# Mutational analysis of an antibody Fv designed against YqfC

The starting design was an antibody Fv modelled against the strands and adjoining loops of YqfC, a sporulation protein from Bacillota.

Target sequence: MMFSFLKKKKADNRELYRRIDKKPLKYVTERDLETYVESVIGKEGRINIYDDEIAIYCNGTEVFRCKLDGADIGELMSMEGAVLKGVDIKTGKTRSIVAYYKYYRKV

Starting design: VH: EVQLVQSGGGLVKPGGSLRLSCAASGITLSNYIMSWVRQAPGKGLEWVSVILVSGRTFYADSVKGRFTISRDNSKNTLYLQMNSLRAEDTAVYYCARRSNYILSSQALDYWGQGTLVTVSS VL: DIQMTQSPSSLSASVGDRVTITCRASQSIYFFLNWYQQKPGKAPKLLIYAADYLESGVPSRFSGSGSETEFTLTISSLHPDDFATYYCQQGYGGLPLTFGQGTKVEIK

This is the structural model for those sequences.
Amino acid sequence: MMFSFLKKKKADNRELYRRIDKKPLKYVTERDLETYVESVIGKEGRINIYDDEIAIYCNGTEVFRCKLDGADIGELMSMEGAVLKGVDIKTGKTRSIVAYYKYYRKV
Amino acid sequence: EVQLVQSGGGLVKPGGSLRLSCAASGITLSNYIMSWVRQAPGKGLEWVSVILVSGRTFYADSVKGRFTISRDNSKNTLYLQMNSLRAEDTAVYYCARRSNYILSSQALDYWGQGTLVTVSS
Amino acid sequence: DIQMTQSPSSLSASVGDRVTITCRASQSIYFFLNWYQQKPGKAPKLLIYAADYLESGVPSRFSGSGSETEFTLTISSLHPDDFATYYCQQGYGGLPLTFGQGTKVEIK
Repeated sequence: MMFSFLKKKKADNRELYRRIDKKPLKYVTERDLETYVESVIGKEGRINIYDDEIAIYCNGTEVFRCKLDGADIGELMSMEGAVLKGVDIKTGKTRSIVAYYKYYRKV
Repeated sequence: EVQLVQSGGGLVKPGGSLRLSCAASGITLSNYIMSWVRQAPGKGLEWVSVILVSGRTFYADSVKGRFTISRDNSKNTLYLQMNSLRAEDTAVYYCARRSNYILSSQALDYWGQGTLVTVSS
Repeated sequence: DIQMTQSPSSLSASVGDRVTITCRASQSIYFFLNWYQQKPGKAPKLLIYAADYLESGVPSRFSGSGSETEFTLTISSLHPDDFATYYCQQGYGGLPLTFGQGTKVEIK
């Protein structure tokens, strides 16, 4: 349900991954899965996509990493950020992360 | 079209009780976080209570222990049970839906028409 | 609790004027700020969410700006329909949700 408000995305994840990989980020937030309240967990970040994983870094520190398989990844309707829901590799817990781009074109 | 239609207000003496209703159409209430917000005559807006999709509830300190938010999914209706009413509870009470958009900033994107509650001797 | 302070409390303006309303938060709320319009006897209506995103159906003469602790609602050219009271509301840091005290925009 949560991701139903995202702009409809094609199932072609290759183009999505190319588009978001290495994007500089202004804010990275974690969204509470019950209350939907966002908390800033880092600033001045970057998205990195590896072979089968995606990671988010803020000031050189990894704040989130999950497998691409089984993750729910998309872009906000206004294209100002990426939404990632996946199982954190380190903790095994499902986390919802929003990565807000540092530079983006408002449409 | 989303509509929130409210009922149940009126005049009540201090210490009394009222139950406000907020009937929804065009959405399934149980899929949304729902809030009550009140506005004293000539004053601004004050958040009162919220019910999460999970059913968990939270209250402003000023009403905690006296007010209870609930919903009846079979009737698609949100309620606010108000007990031990005080003069300072006099206000127009609005039900409001929290937006589901991640970027929404806890915005309240649909509101009922409001129901006046007057607590007076 | 996060306190929200609006300025001015009221203003008088003519059709066609540019109107600016300011909202300040007692601590950083980053961009988690919403704006509402309320006409007498009516429920509030969401105008802007997340500081600068227009809600669907809101005219483009409305715009929002700001971040951290200071935010601005601008009406670029006032229409007769825009005479109302405007409220900001923060949505950062959980509960309670808090609103500014309101800014009444009146016809001159």

All structures and effects on binding described here were predicted computationally, and none was measured in a laboratory. Residues are numbered sequentially along each chain, not by an antibody scheme.

Heavy CDR-H1 and CDR-H2 gathered around target Glu34, Thr35 and Tyr36, while CDR-H3 reached a hydrophobic patch containing target Leu76, Val83 and Val98. The aromatic residues of CDR-L1 lay across the strands, and CDR-L2 met target Glu80, Tyr104 and Lys106. Each candidate was built from, and compared with, the working design, meaning the best one found so far.

## The CDR-L1 aromatics and surrounding loops

Candidate 1 combined heavy S54V with light F31W and G93Q. Heavy Ser54 had hydrogen-bonded to target Glu34, light Phe31 had rested against target Tyr27 and Tyr100, and light Gly93 had grazed target Val37. Predicted affinity fell sharply. The complex could not be modelled reliably, so the cause remained open.

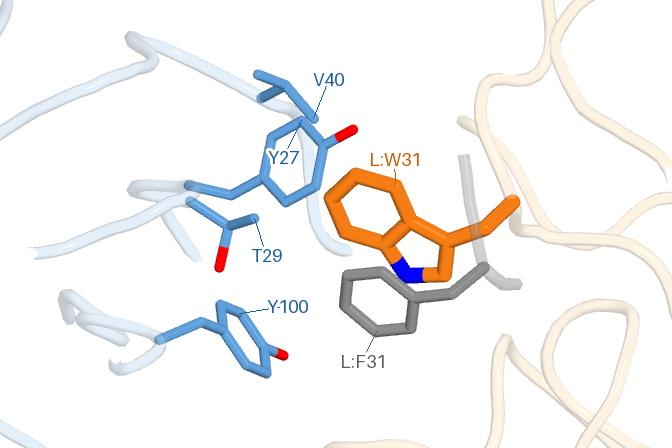
Light F31W is shown with the old side chain in gray, the new one in orange, and target Tyr27, Thr29, Val40 and Tyr100 in blue. The close-ups each come from a single predicted structure, whose polar contacts are dashed; only those that persist from model to model count as bonds in the text.

Candidate 2 altered the same ring through light F31Y and added heavy N31L, at a position without steady target contact. The pair was expected to reduce affinity greatly. Again no dependable pose emerged. Both candidates had enlarged light Phe31, hinting at limited room there, although neither isolated that change.

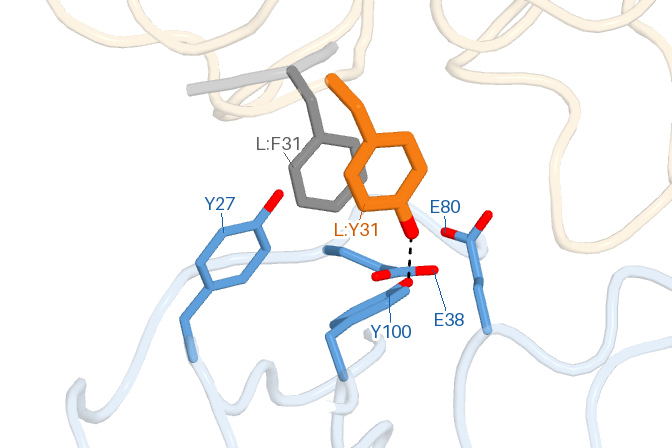
Light F31Y is shown among target Tyr27, Glu38, Glu80 and Tyr100.

## CDR-H3 and the target segment from Arg31 to Glu38

Candidate 3 carried only heavy Y101G, removing a ring that had no lasting contact with the target. The mutation was predicted to be helpful and entered the working design. The glycine merely brushed target Arg31 and Glu38, but its neighbours gained backbone hydrogen bonds, heavy Asn100 to target Arg31 and heavy Leu103 to target Glu38. Glycine probably let the loop settle closer, outweighing a lost hydrogen bond between light Tyr53 and target Tyr104.

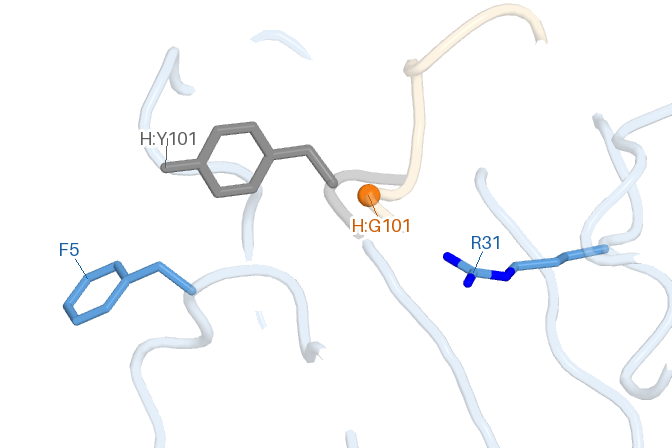
Heavy Y101G is shown near target Phe5 and Arg31.

Candidate 4 introduced heavy V53N and I102V with light Y53F. Heavy Val53 had skimmed target Tyr36, heavy Ile102 had pressed against target Arg31 and Val98, and light Tyr53 had hydrogen-bonded to target Glu80. Together the changes were expected to hurt. Heavy Val102 reached target Leu76, Val83 and Val98, but light Phe53 lacked the hydroxyl for the Glu80 bond, and heavy Leu103 lost its bond to target Glu38. These polar losses may explain the decline.

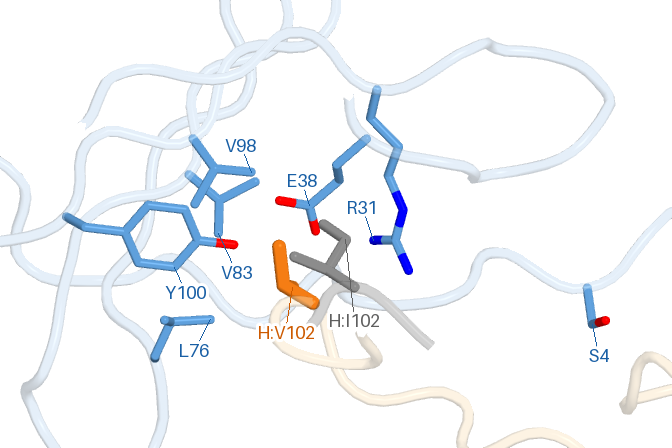
Heavy I102V is shown with target Arg31, Leu76, Val83 and Val98.

In candidate 5, heavy S54G removed a hydrogen-bond partner of target Glu34, while heavy N100L replaced a residue touching target Arg31 and Tyr36. The pair was predicted to be harmless but offered no gain and was not kept. Heavy Gly54 lost contact, whereas heavy Leu100 preserved both the backbone bond and the packing. The serine's bond thus seemed dispensable, unless the leucine compensated for it.

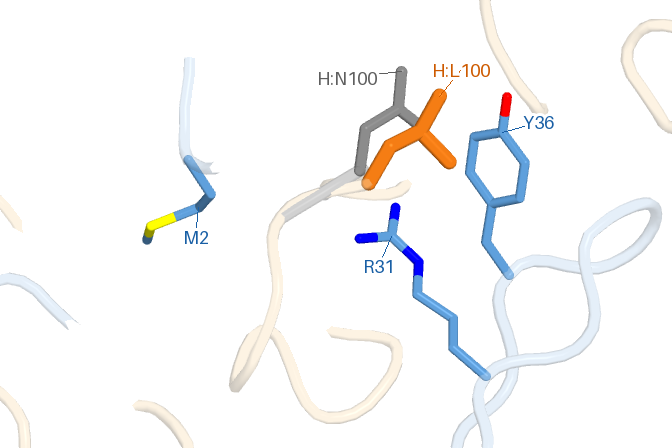
Heavy N100L is shown beside target Met2, Arg31 and Tyr36.

Candidate 6, heavy R98V, replaced an arginine that hydrogen-bonded to the backbone of target Thr35. This single mutation was predicted to be very harmful. No reliable binding mode remained, suggesting that the long arginine anchored CDR-H3 in a way that a short, nonpolar valine could not.

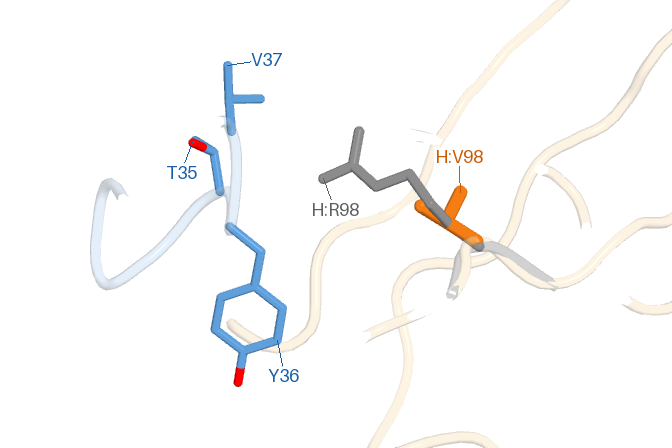
Heavy R98V is laid onto the earlier design's pose, beside target Thr35, Tyr36 and Val37.

Candidate 7 brought together heavy I33E, heavy S54K and light Y30W. Heavy Ile33 had lain against target Thr35 and Tyr36, heavy Ser54 against target Glu34, and light Tyr30 against target Tyr27, Val40 and Lys43. Predicted affinity dropped steeply, and the Fv could not be placed with confidence. Putting a charge at the nonpolar heavy position 33 was one possible cause.

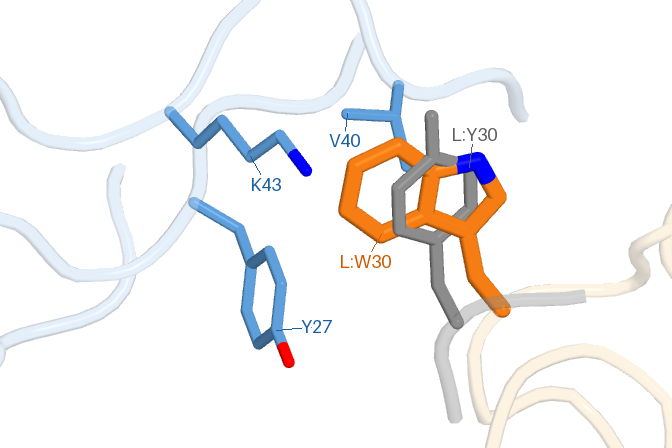
Light Y30W is shown with target Tyr27, Val40 and Lys43.

Candidate 8 comprised heavy Y32N, N100I and I102V. The tyrosine had made no steady contact, the asparagine had met target Arg31 and Tyr36, and the isoleucine had touched target Arg31 and Val98. The set was expected to enhance affinity, and all three were carried forward. Heavy Ile100 kept its predecessor's contacts and heavy Val102 added target Leu76 and Val83, though heavy Ile33 no longer packed against target Thr35. A better hydrophobic fit was plausible, but I102V had also appeared in candidate 4 and could not be credited alone.

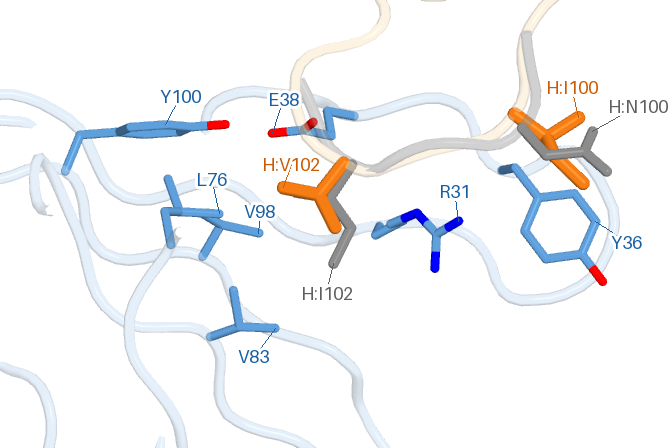
Heavy I102V and N100I are shown with target Arg31, Tyr36, Leu76, Val83 and Val98.

## CDR-H2, CDR-L2 and the interface rim

Candidate 9 contained heavy L52R and G101E with light Y53Q. Heavy Leu52 had leaned on target Glu34, heavy Gly101 had grazed target Arg31 and Glu38, and light Tyr53 had contacted target Glu80 and Lys106. Predicted affinity fell. Heavy Arg52 shifted to target Thr35, and heavy Glu101 formed no salt bridge with target Arg31. Light Gln53 kept the hydrogen bond to target Glu80 but not the ring's packing, and light Asp52 now lay near that glutamate, probably adding repulsion.

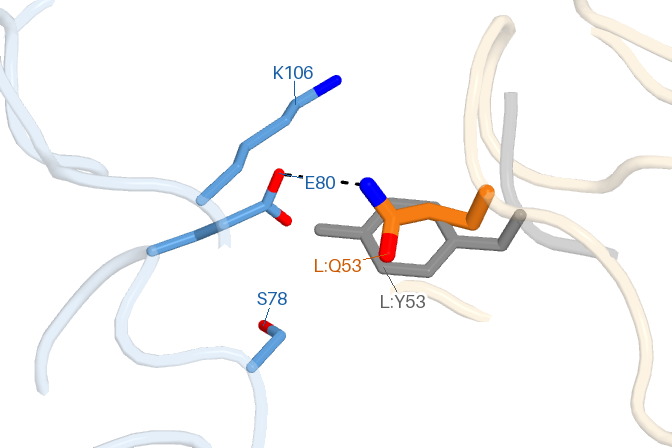
Light Y53Q is shown near target Ser78, Glu80 and Lys106.

Candidate 10 changed the same heavy residues through L52I and G101D, while light F31H replaced the ring lying on target Tyr27 and Tyr100. The combination was expected to hurt badly. New hydrogen bonds did appear, including light His31 to target Tyr27 and a backbone bond from heavy Asp101 to target Arg31. However, heavy Val102 lost target Arg31 and Leu76, and heavy Leu103 lost its bond to target Glu38. The seating of CDR-H3 apparently mattered more than the added bonds.

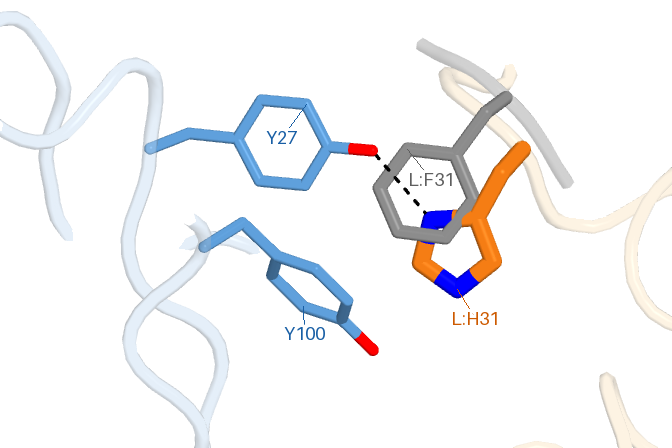
Light F31H is shown with target Tyr27 and Tyr100.

Candidate 11 paired light D52S with light G94F. The aspartate had formed a salt bridge and a backbone hydrogen bond with target Lys106, while the glycine had no steady partner. Predicted affinity rose, and both mutations joined the working design. Light Ser52 made no lasting contact, but light Phe94 covered target Thr35 and Val37. The new nonpolar packing may have supplied the gain, although removing an acid near target Glu80 could also have contributed.

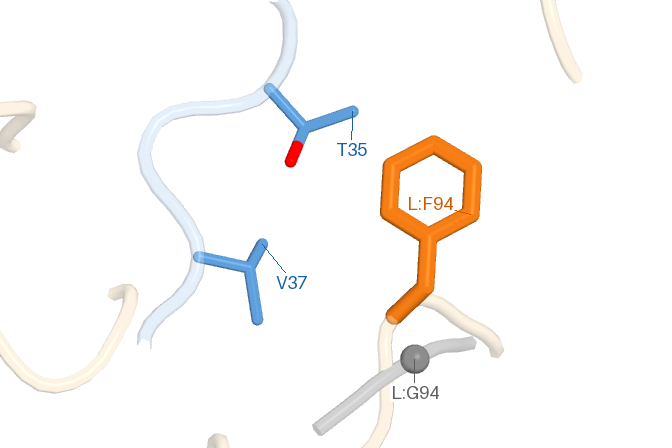
Light G94F is shown beside target Thr35 and Val37.

## The strand face and the Glu34 loop

Candidate 12 made light Y30W alone, where tyrosine had rested on target Tyr27, Val40 and Lys43. The mutation was predicted to be harmful. Tryptophan touched the same residues, so the contacts did not explain the loss.

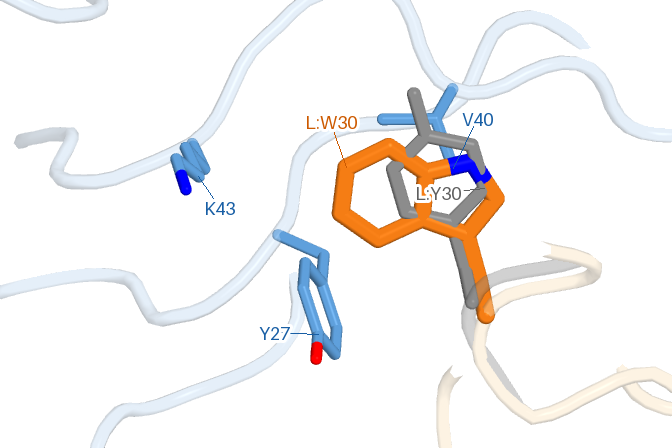
Light Y30W is shown against target Tyr27, Val40 and Lys43.

Candidate 13 combined heavy L52N, at the leucine touching target Glu34, with light Y30D and F31L, at the two rings on target Tyr27. A large reduction in affinity was expected. No trustworthy pose was found, plausibly because so much aromatic surface had been stripped from CDR-L1.

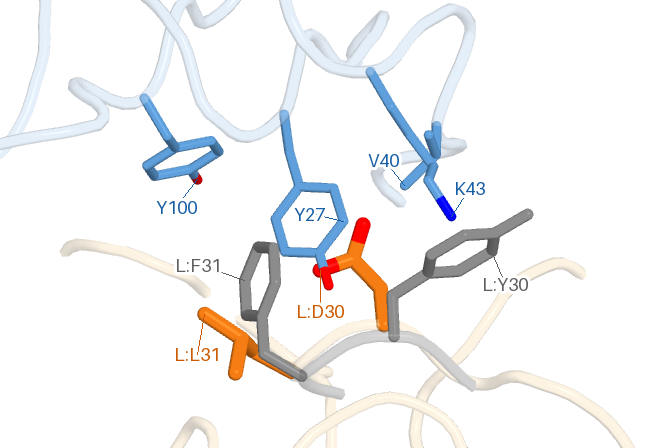
Light Y30D and F31L are laid onto the earlier design's pose, with target Tyr27, Val40, Lys43 and Tyr100.

Candidate 14 carried heavy R98N, I100E and V102W, replacing the respective partners of target Thr35, of target Arg31 and Tyr36, and of the hydrophobic patch. The set was predicted to be severely harmful, and the binding mode became uncertain. Judging from candidate 6, losing the arginine may have been enough, so the added charge and bulk could not be assessed separately.

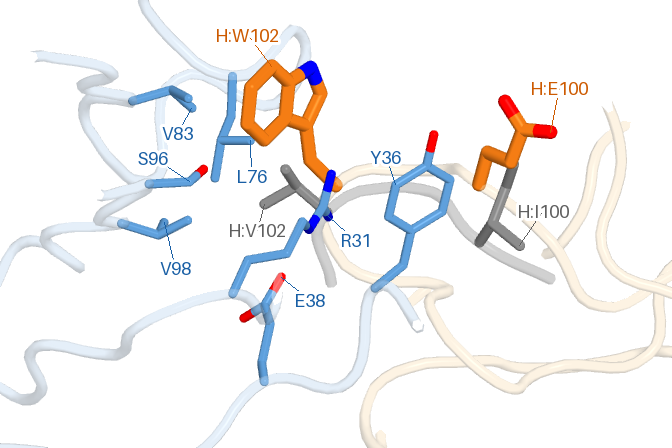
Heavy V102W and I100E are shown among target Arg31, Tyr36, Leu76, Val83 and Val98.

In candidate 15, heavy S54D and R56K altered the residues that hydrogen-bonded and salt-bridged to target Glu34, and light F32Y altered the ring on target Glu38. The changes were expected to reduce affinity. Heavy Lys56 kept the salt bridge and light Tyr32 gained a hydrogen bond to target Glu38. Heavy Asp54, however, set a negative charge beside target Glu34, which also lost its packing with heavy Leu52. Repulsion was a likely cause.

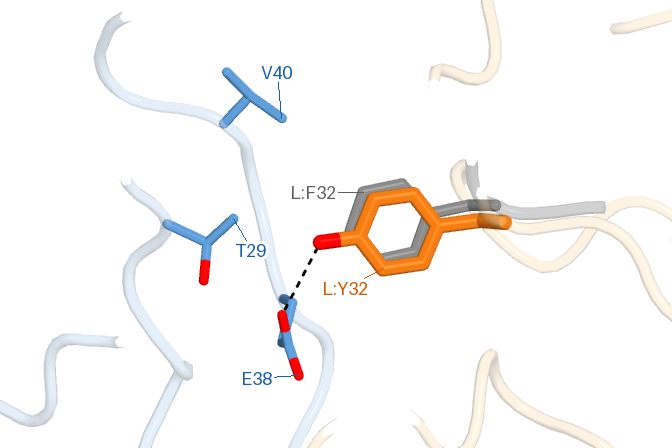
Light F32Y is shown with target Thr29, Glu38 and Val40.

Candidate 16 joined heavy I100P to light Y30F and F94G. The isoleucine had engaged target Arg31 and Tyr36, the tyrosine target Tyr27, Val40 and Lys43, and the phenylalanine target Thr35 and Val37. Predicted affinity fell markedly. Light Phe30 retained its contacts, but light Gly94 scarcely reached the target, heavy Pro100 disengaged, and heavy Val102 lost target Val98. Proline, which is rigid and lacks a backbone NH, may have distorted CDR-H3, compounding the loss of the light Phe94 ring.

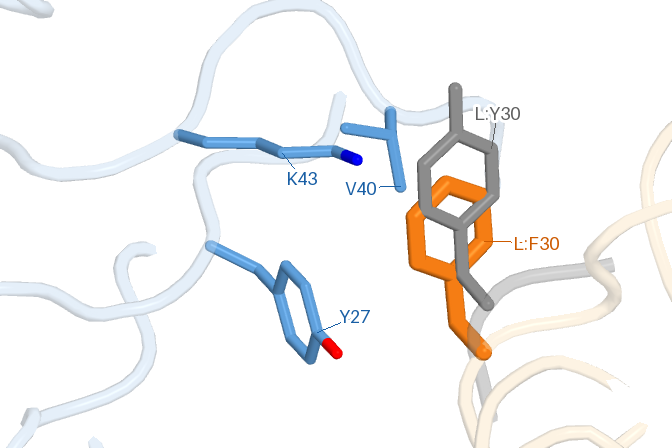
Light Y30F is shown near target Tyr27, Val40 and Lys43.

## The interface as a whole

Candidate 11 was the best design overall, with predicted binding far better than at the start and a confidently modelled interface. It carried heavy Y32N, N100I, Y101G and I102V, together with light D52S and G94F.

Final design: VH: EVQLVQSGGGLVKPGGSLRLSCAASGITLSNNIMSWVRQAPGKGLEWVSVILVSGRTFYADSVKGRFTISRDNSKNTLYLQMNSLRAEDTAVYYCARRSIGVLSSQALDYWGQGTLVTVSS VL: DIQMTQSPSSLSASVGDRVTITCRASQSIYFFLNWYQQKPGKAPKLLIYAASYLESGVPSRFSGSGSETEFTLTISSLHPDDFATYYCQQGYGFLPLTFGQGTKVEIK

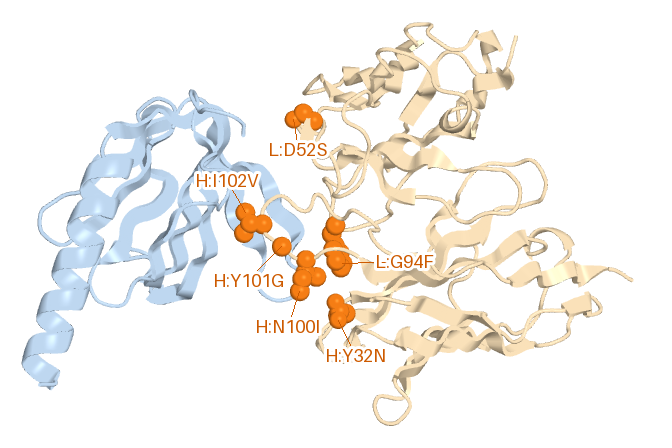
The final complex is shown with the target in pale blue, the binder in pale orange, and side chains that differ from the start as orange spheres.

In the heavy chain, the predictions favored a closely seated CDR-H3. This meant arginine at heavy 98 for the backbone of target Thr35, glycine at heavy 101, and backbone bonds from heavy 100 and 103 to target Arg31 and Glu38. A compact aliphatic residue at heavy 102 suited the patch of target Leu76, Val83 and Val98, while a positive charge at heavy 56 complemented target Glu34.

In the light chain, they favored aromatic packing: Tyr30 and Phe31 around target Tyr27, Tyr53 at target Glu80, and Phe94 over target Thr35 and Val37. They disfavored losing heavy Arg98 or placing tryptophan at light 30. Less certainly, because these mutations came in groups, they also disfavored replacing light Phe31, putting acids near target Glu34 or Glu80, and introducing proline at heavy 100.